# Designing a minibinder against a cyanobacterial nuclear transport factor 2 family protein

A surface that mixes greasy side chains with charged and polar ones sets a binder conflicting tasks. Covering the nonpolar groups releases water favorably, but any polar group buried along the way needs a new hydrogen-bonding partner. The site considered here, on a nuclear transport factor 2 family protein from Cyanobacteriota, is such a mixture, drawn from helices, strands and loops. All structures and binding effects below are computed predictions, and none is an experimental result.

Target sequence: MTTAQDVLATNQAFYQAFERLDIDALSLVWSKAPKVTCIHPGRSALRGWEQIRFSWDQIFRNTKQLEVAADVIATEVIGNVAYVVLVENLVQVVPERRMEVQTMVTNIFEYEDGNWFLVHRHTSPMMQAA

Starting binder, 72 residues: MEKIREKVEKKLREMGLEVFFFMGYEYEEDGEKRYSFFFFVFRDDRQIGLATVTASDDDDDDDLEMTIVFRV

Co-folded model of the target and the binder:
């Protein structure tokens, strides 16, 4: 199926894997085509699943408990391509301190063999009012 | 990466920034191992931004590249 609902289900699976710090679950969301790209805040694009997985695995291994919420702004499906624009809210709570960041995110998906897979993610920092 | 992260934290604090490590990953540039770190940035007990810092794996290399996005 090529509905916005199906795209959002894949997008949700990404954020579940992210919050659980689960690299295997994250891998299931990503396309393995050579064209895939991921842009972490403030960095050049990583290209190909091998580099992308390596970066996320390291992030997950050195990240403490994390709360992740995605506030979807837009979902558009155009044939076998879709994009989701959202605000990511990442929160870490340690004793006596709550730390948080918002990022503006575009996730682009491609429909392949009956499923939607993430092919591109771009993350940029956002300012948040106190 | 922990050794380099701690060195970077020390340098940032010497510059007058109060930072807390959030996330980081290793990458390769021109055959050299480098790190990208993300730090929460505080001032006067308030979070004022997020810093993205890149650093060499070489403990003796003081080269840092930093971008900070501030709340305004």
């Amino acid at each position: 199926m090529t509905t916005a609902q199906d795209v959002l289900a894949t997008n949700q699976a990404f954020y579940q894997a992210f919050e659980r710090l689960d690299i295997d679950a994250l891998s299931l969301v990503w396309s393995k085509a050579p064209k895939v790209t991921c842009i972490h805040p403030g960095r050049s694009a990583l290209r190909g699943w091998e580099q992308i997985r390596f970066s996320w695995d390291q992030i997950f291994r050195n990240t403490k408990q994390l709360e992740v919420a995605a506030d979807v702004i837009a979902t558009e499906v155009i044939g076998n391509v879709a994009y989701v624009v959202l605000v990511e809210n990442l929160v870490q709570v340690v004793p006596e301190r709550r730390m948080e960041v918002q990022t503006m995110v575009t996730n682009i998906f491609e429909y392949e063999d009956g499923n939607w897979f993430l092919v591109h993610r771009h993350t940029s920092p956002m300012m948040q009012a106190a | 990466m922990e050794k380099i992260r701690e060195k970077v934290e020390k340098k940032l604090r010497e510059m007058g920034l109060e930072v807390f490590f959030f996330m980081g990953y290793e990458y390769e540039e021109d055959g050299e191992k480098r790190y990208s770190f993300f730090f929460f940035v505080f001032r006067d007990d308030r979070q004022i931004g997020l810093a993205t810092v890149t650093a060499s794996d070489d403990d003796d290399d003081d080269d840092l590249e930093m971008t900070i996005v501030f709340r305004v």

The binder meets the target mainly through its β-strands. Each round edits the binder and compares the result with the template, the best design up to that point.

Round 1. Glu26Pro, in the first strand, is predicted to be tolerated, with no gain. Glutamate packs against target Phe54 and makes a backbone hydrogen bond to target Gln58. Proline touches the same residues but loses that bond, while binder Glu29 gains a salt bridge to target Arg43. These changes may offset each other, and the template stays.

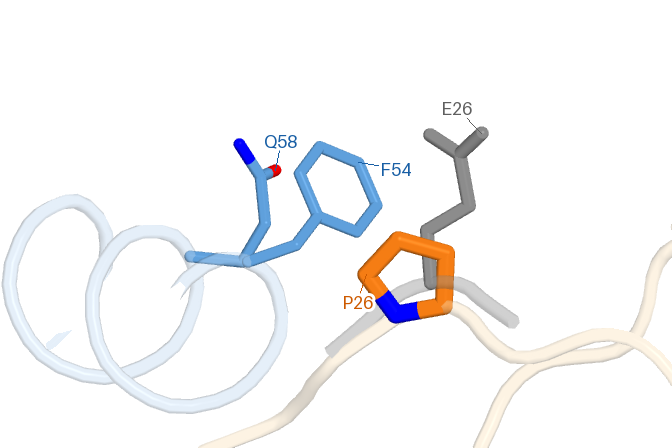
Glu26Pro beside target Phe54 and Gln58, with the old side chain in gray, the new one in orange and target residues in blue. Only one of the repeated predictions is pictured each time, with dashes for its possible hydrogen bonds; the text counts only contacts that most of the models share.

Round 2. Tyr25Thr is expected to give a far weaker binder. The tyrosine, also in the first strand, lies against target His40, Ser55 and Ile59. With threonine, no reliable bound arrangement emerges. A short, branched side chain probably cannot span the surface that the ring covers, and the edit is dropped.

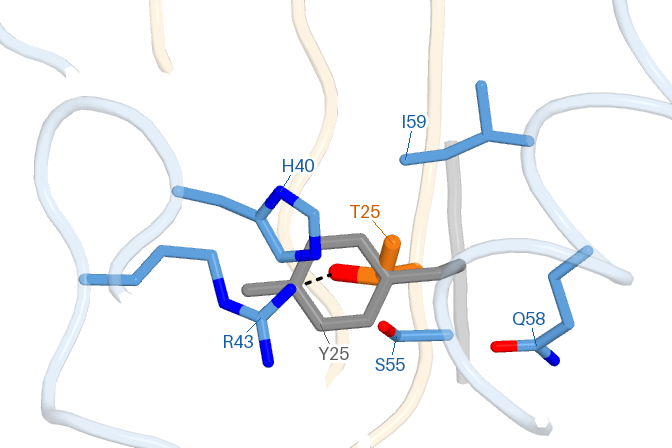
Tyr25Thr with target His40, Arg43, Ser55, Gln58 and Ile59.

Round 3. Together, Phe42Ser and Gln47Met are predicted to be severely damaging. In the template, Phe42 in the second strand rests on target Arg97 and Met99, and Gln47 in the third hydrogen-bonds to the backbone of target Glu100. Serine lacks the ring and methionine lacks the amide, so either could explain why the variant cannot be placed with confidence. Neither is kept.

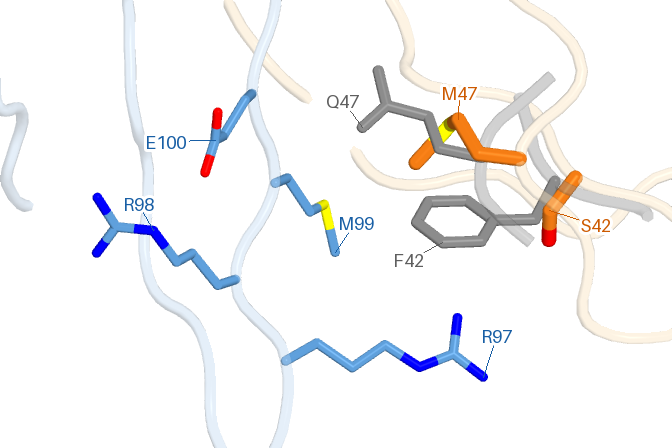
Phe42Ser and Gln47Met near target Arg97, Arg98, Met99 and Glu100.

Round 4. The variant carrying Tyr25Leu and Tyr27Asp ranks worse and is set aside. It docks differently, with Leu25 only grazing target Arg43 and Phe54 instead of lying on His40, Ser55 and Ile59. Tyr27 hydrogen-bonds to target Arg43, whereas aspartate finds no lasting partner despite its complementary charge. The loss cannot be assigned to either edit alone.

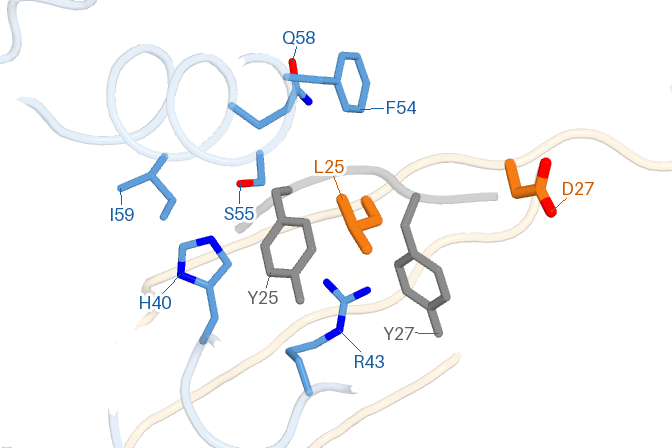
Tyr25Leu and Tyr27Asp with target His40, Arg43, Phe54, Ser55, Gln58 and Ile59.

Round 5. Phe20Glu is expected neither to help nor to hurt. The first-strand phenylalanine packs on target Arg97 and Met99; glutamate keeps the methionine contact and forms a salt bridge with the arginine. Arginine offers both a hydrocarbon stem and a charged tip, which may explain why such different partners serve equally well. The template is unchanged.

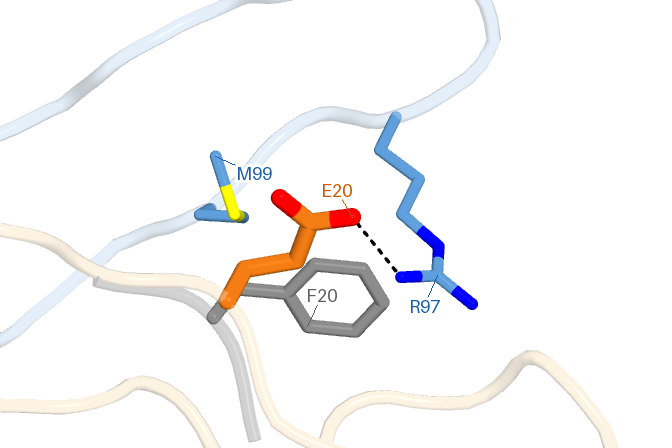
Phe20Glu next to target Arg97 and Met99.

Round 6. With Met23Thr, the design is predicted to bind better. Methionine reaches from the first strand to the nonpolar target residues Phe18, Ile59 and Leu66. Threonine instead hydrogen-bonds to target Thr63 and the backbone of Ile59, and packs against Asn62. Satisfying these polar groups seems to be worth more than the longer hydrophobic reach, although new packing elsewhere, including binder Leu50 on target Val101, may contribute. This variant becomes the template.

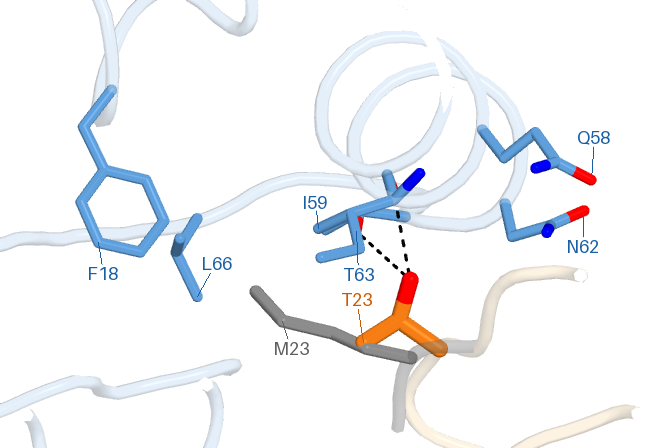
Met23Thr among target Phe18, Gln58, Ile59, Asn62, Thr63 and Leu66.

Round 7. Ser36Thr, in the second strand, ranks level with the template. Serine already touches target Arg43, and threonine adds a hydrogen bond to it. An extra bond need not bring a net gain, perhaps because it only replaces one made with water. Serine is retained.

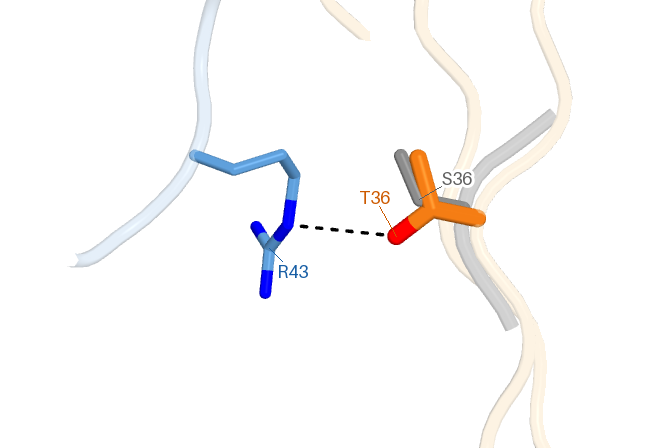
Ser36Thr beside target Arg43.

Round 8. Phe70Tyr leaves predicted binding about the same and is not adopted. Either ring, projecting from the fourth strand, only brushes target Met127 and Gln128, so the added hydroxyl apparently has little to engage.

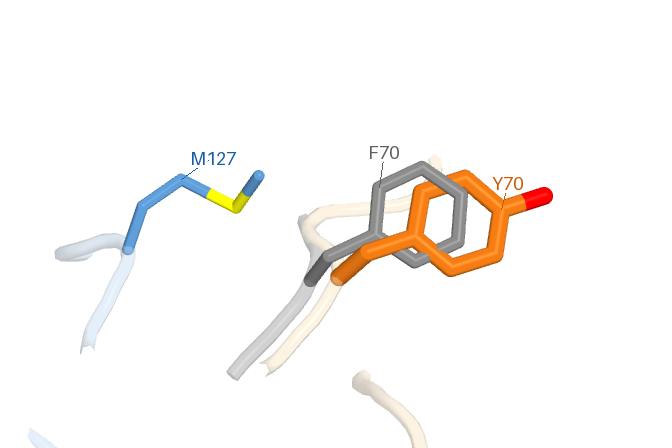
Phe70Tyr near target Met127.

Round 9. Phe20Tyr is predicted to be tolerated, without advantage. Tyrosine preserves the packing on target Arg97 and Met99 and adds a hydrogen bond to the arginine, which also gains a salt bridge with binder Glu18. As in round 5, polar contacts to Arg97 appear to add little, and the template stands.

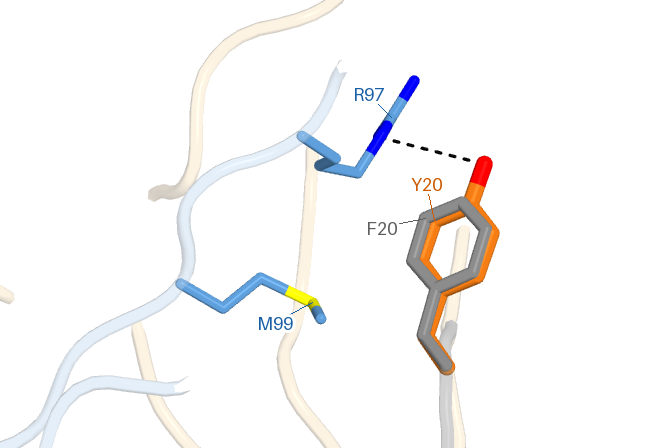
Phe20Tyr against target Arg97 and Met99.

Round 10. Glu29Arg combined with Phe42Val is expected to hurt. Neither residue at position 29 holds on to the target, but valine at 42 makes only glancing contact with target Met99 and Val101, where phenylalanine covers Arg97 and Met99. The binder shifts, and its Glu26 loses the backbone bond to target Gln58. The missing ring is a plausible cause, though the charge reversal cannot be excluded. Both edits are discarded.

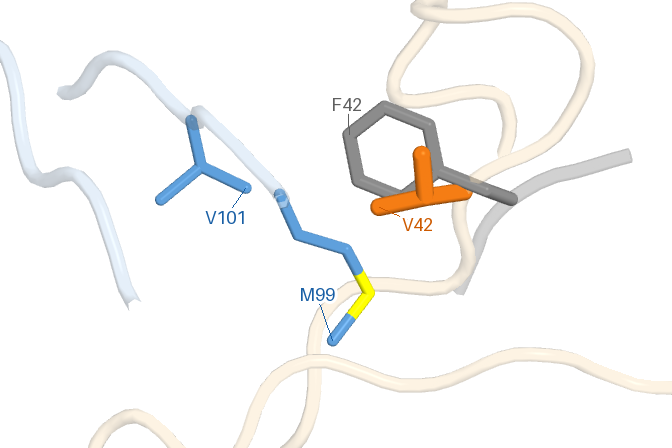
Phe42Val with target Met99 and Val101, the old binder overlaid on the new pose.

Round 11. Pairing Phe20Tyr with Phe42Trp produces no appreciable change in rank. Tyr20 behaves as in round 9, and tryptophan takes over the packing of Phe42 on target Arg97 and Met99. Read alongside rounds 3 and 10, this suggests that an aromatic ring suits position 42 but that a larger one adds nothing. The template remains.

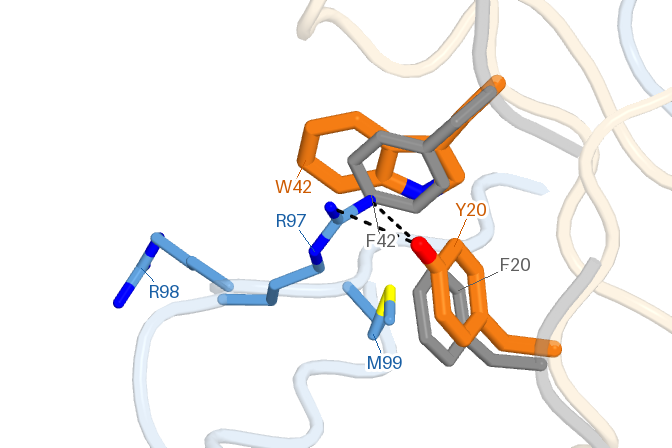
Phe20Tyr and Phe42Trp by target Arg97, Arg98 and Met99.

Round 12. Glu26Ala with Phe38Arg is predicted to bind far worse and is rejected. No dependable complex is obtained. In the template, Glu26 contacts target Phe54 and Gln58, and Phe38 in the second strand sits on target Pro41. Since position 26 accepted proline, suspicion falls on the arginine, which trades favorable ring-on-proline packing for a positive charge near target Arg43. Neither edit is tested alone, however.

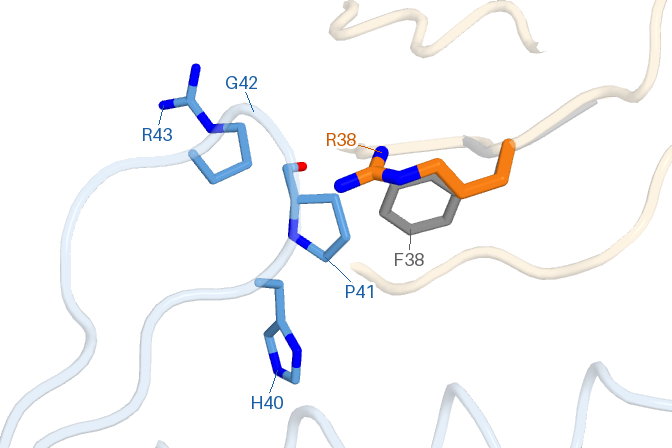
Phe38Arg near target His40, Pro41, Gly42 and Arg43, the variant overlaid on the earlier design's pose.

Round 13. Thr23Ser is expected to make a weaker binder. Serine keeps the hydrogen bonds to target Thr63 and the Ile59 backbone but no longer packs on Asn62. The side chains differ only by a methyl group, which probably fills space and steadies the hydroxyl. Threonine stays.

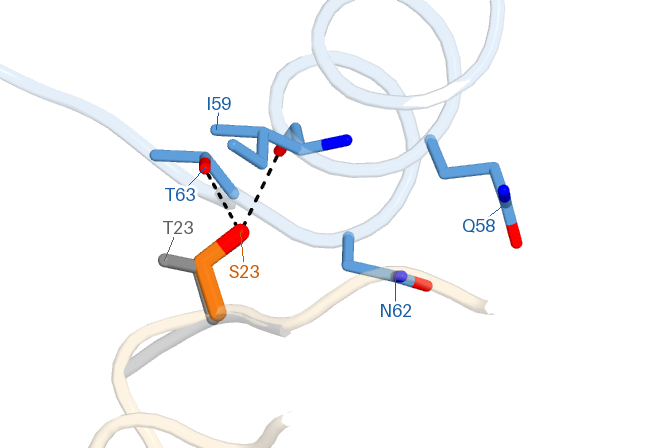
Thr23Ser with target Gln58, Ile59, Asn62 and Thr63.

Round 14. Phe20Trp is predicted to make little difference and is not carried forward. Tryptophan packs on target Arg97 but gives up Met99, while binder Asp45 gains a salt bridge to the arginine. Position 20 appears permissive of both size and charge.

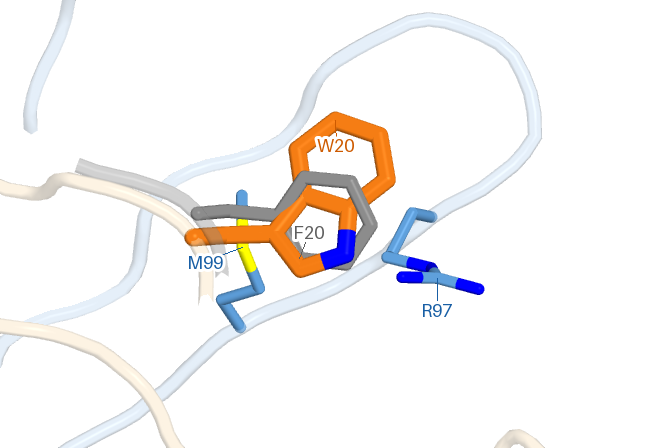
Phe20Trp beside target Arg97 and Met99.

Round 15. Thr23Phe ranks below the template. The ring packs on target Ile59 but cannot supply threonine's hydrogen bonds, and the contact between binder Leu50 and target Val101 disappears. With methionine, serine and phenylalanine all ranking behind threonine, the position seems to want a hydroxyl together with modest bulk. The edit is dropped.

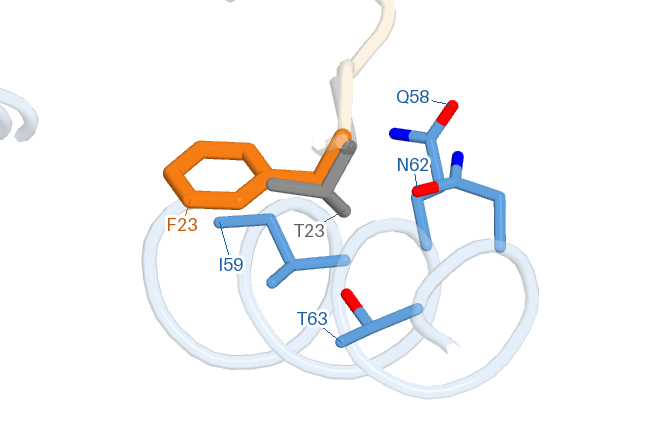
Thr23Phe with target Gln58, Ile59, Asn62 and Thr63.

Round 16. Arg71Ser, in the binder's C-terminal loop, is predicted to be damaging. Arginine packs against target Glu100 and forms a salt bridge with it; serine merely skims target Pro125. The binder shifts, and its Leu50, Val69 and Val72 lose contacts. The long, charged side chain probably tethers this end of the interface, and it is retained.

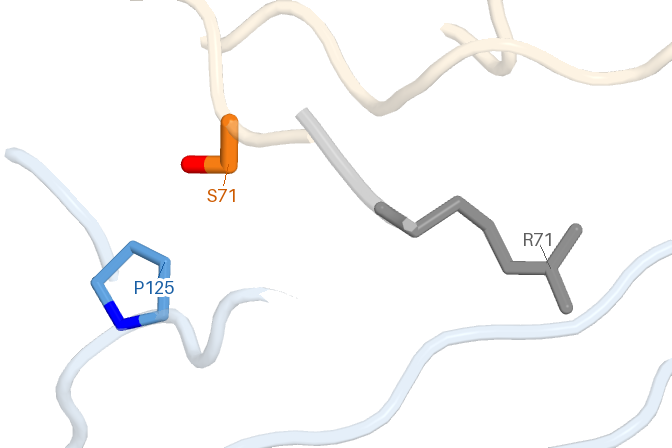
Arg71Ser near target Pro125, the old binder overlaid on the new pose.

Round 17. Ser36Ala together with Val69Tyr is expected to give a stronger binder. Alanine has less contact with target Arg43 than serine does. In the fourth strand, tyrosine keeps valine's packing on target Pro125 and Met127 and extends to Ala129, while binder Phe70 gains a backbone-to-backbone hydrogen bond with target Gln128. The broader ring may help seat the target's C-terminal tail, but its effect is not separated from that of the alanine. Both edits enter the template.

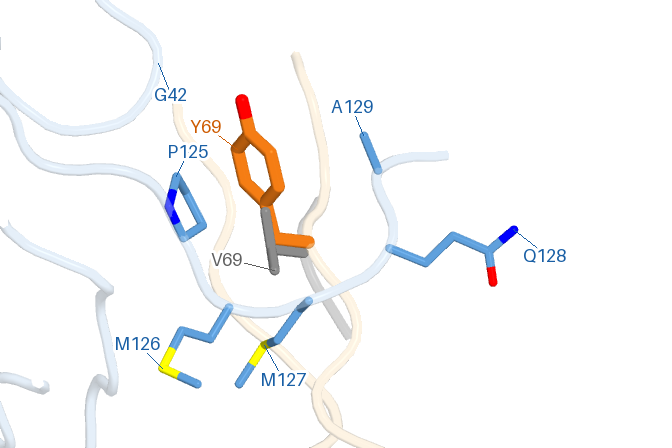
Val69Tyr with target Gly42, Pro125, Met126, Met127, Gln128 and Ala129.

Round 18. Thr52Val, in the third strand, is predicted to be advantageous. In the current template, threonine makes only marginal contact with target Pro41. Valine, similar in shape but with a methyl in place of the hydroxyl, packs on target Arg43, and binder Tyr25 gains a hydrogen bond to that arginine. A nonpolar neighbor may suit the arginine's stem and help position its tip. The edit is kept.

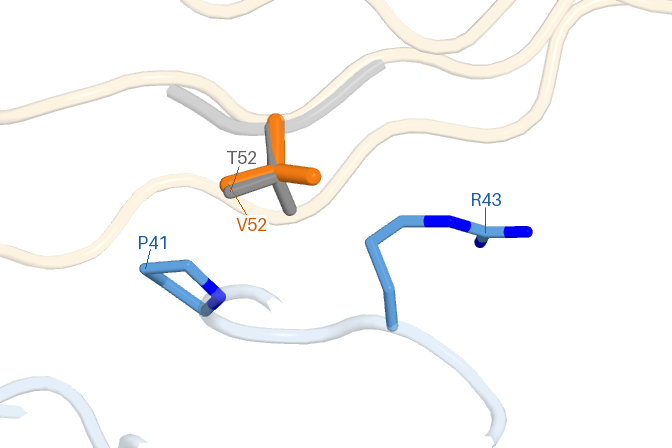
Thr52Val beside target Pro41 and Arg43.

The design from round 18 is the best overall. It carries Met23Thr, Ser36Ala, Thr52Val and Val69Tyr, ranks far better than the starting binder, and has a confidently predicted interface.

Final binder: MEKIREKVEKKLREMGLEVFFFTGYEYEEDGEKRYAFFFFVFRDDRQIGLAVVTASDDDDDDDLEMTIYFRV

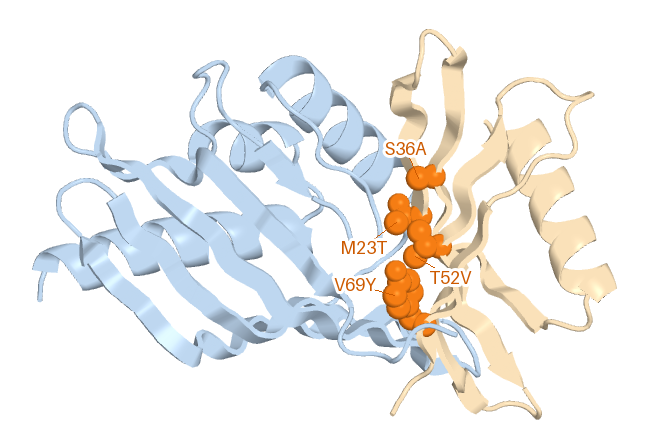
The final complex, with the target in pale blue, the binder in pale orange and side chains that differ from the start as orange spheres.

For this target, the predictions favor a first strand that combines packing with well-placed hydrogen bonds. Binder position 23 does best with threonine, which addresses target Ile59, Asn62 and Thr63. Position 25 does best with tyrosine, covering target His40, Ser55 and Ile59 and bonding to Arg43. That arginine is also engaged by binder Tyr27 and favors valine over threonine at position 52. Binder Phe22 covers target Leu66, Leu90 and Val101 in the final model, though it was never varied.

Elsewhere, the predictions favor arginine at binder position 71, opposite target Glu100. With less certainty, because the evidence comes from paired edits, they favor phenylalanine at 38 on target Pro41, an aromatic ring at 42 on Arg97 and Met99, and tyrosine at 69 along the target's tail. Positions 20, 26, 36 and 70 allow some variation. The changes to avoid are shrinking the side chains at 25, 42 or 71, removing either the hydroxyl or the methyl of Thr23, and probably placing a positive charge at 38. Extra polar contacts to target Arg97 bring no predicted benefit.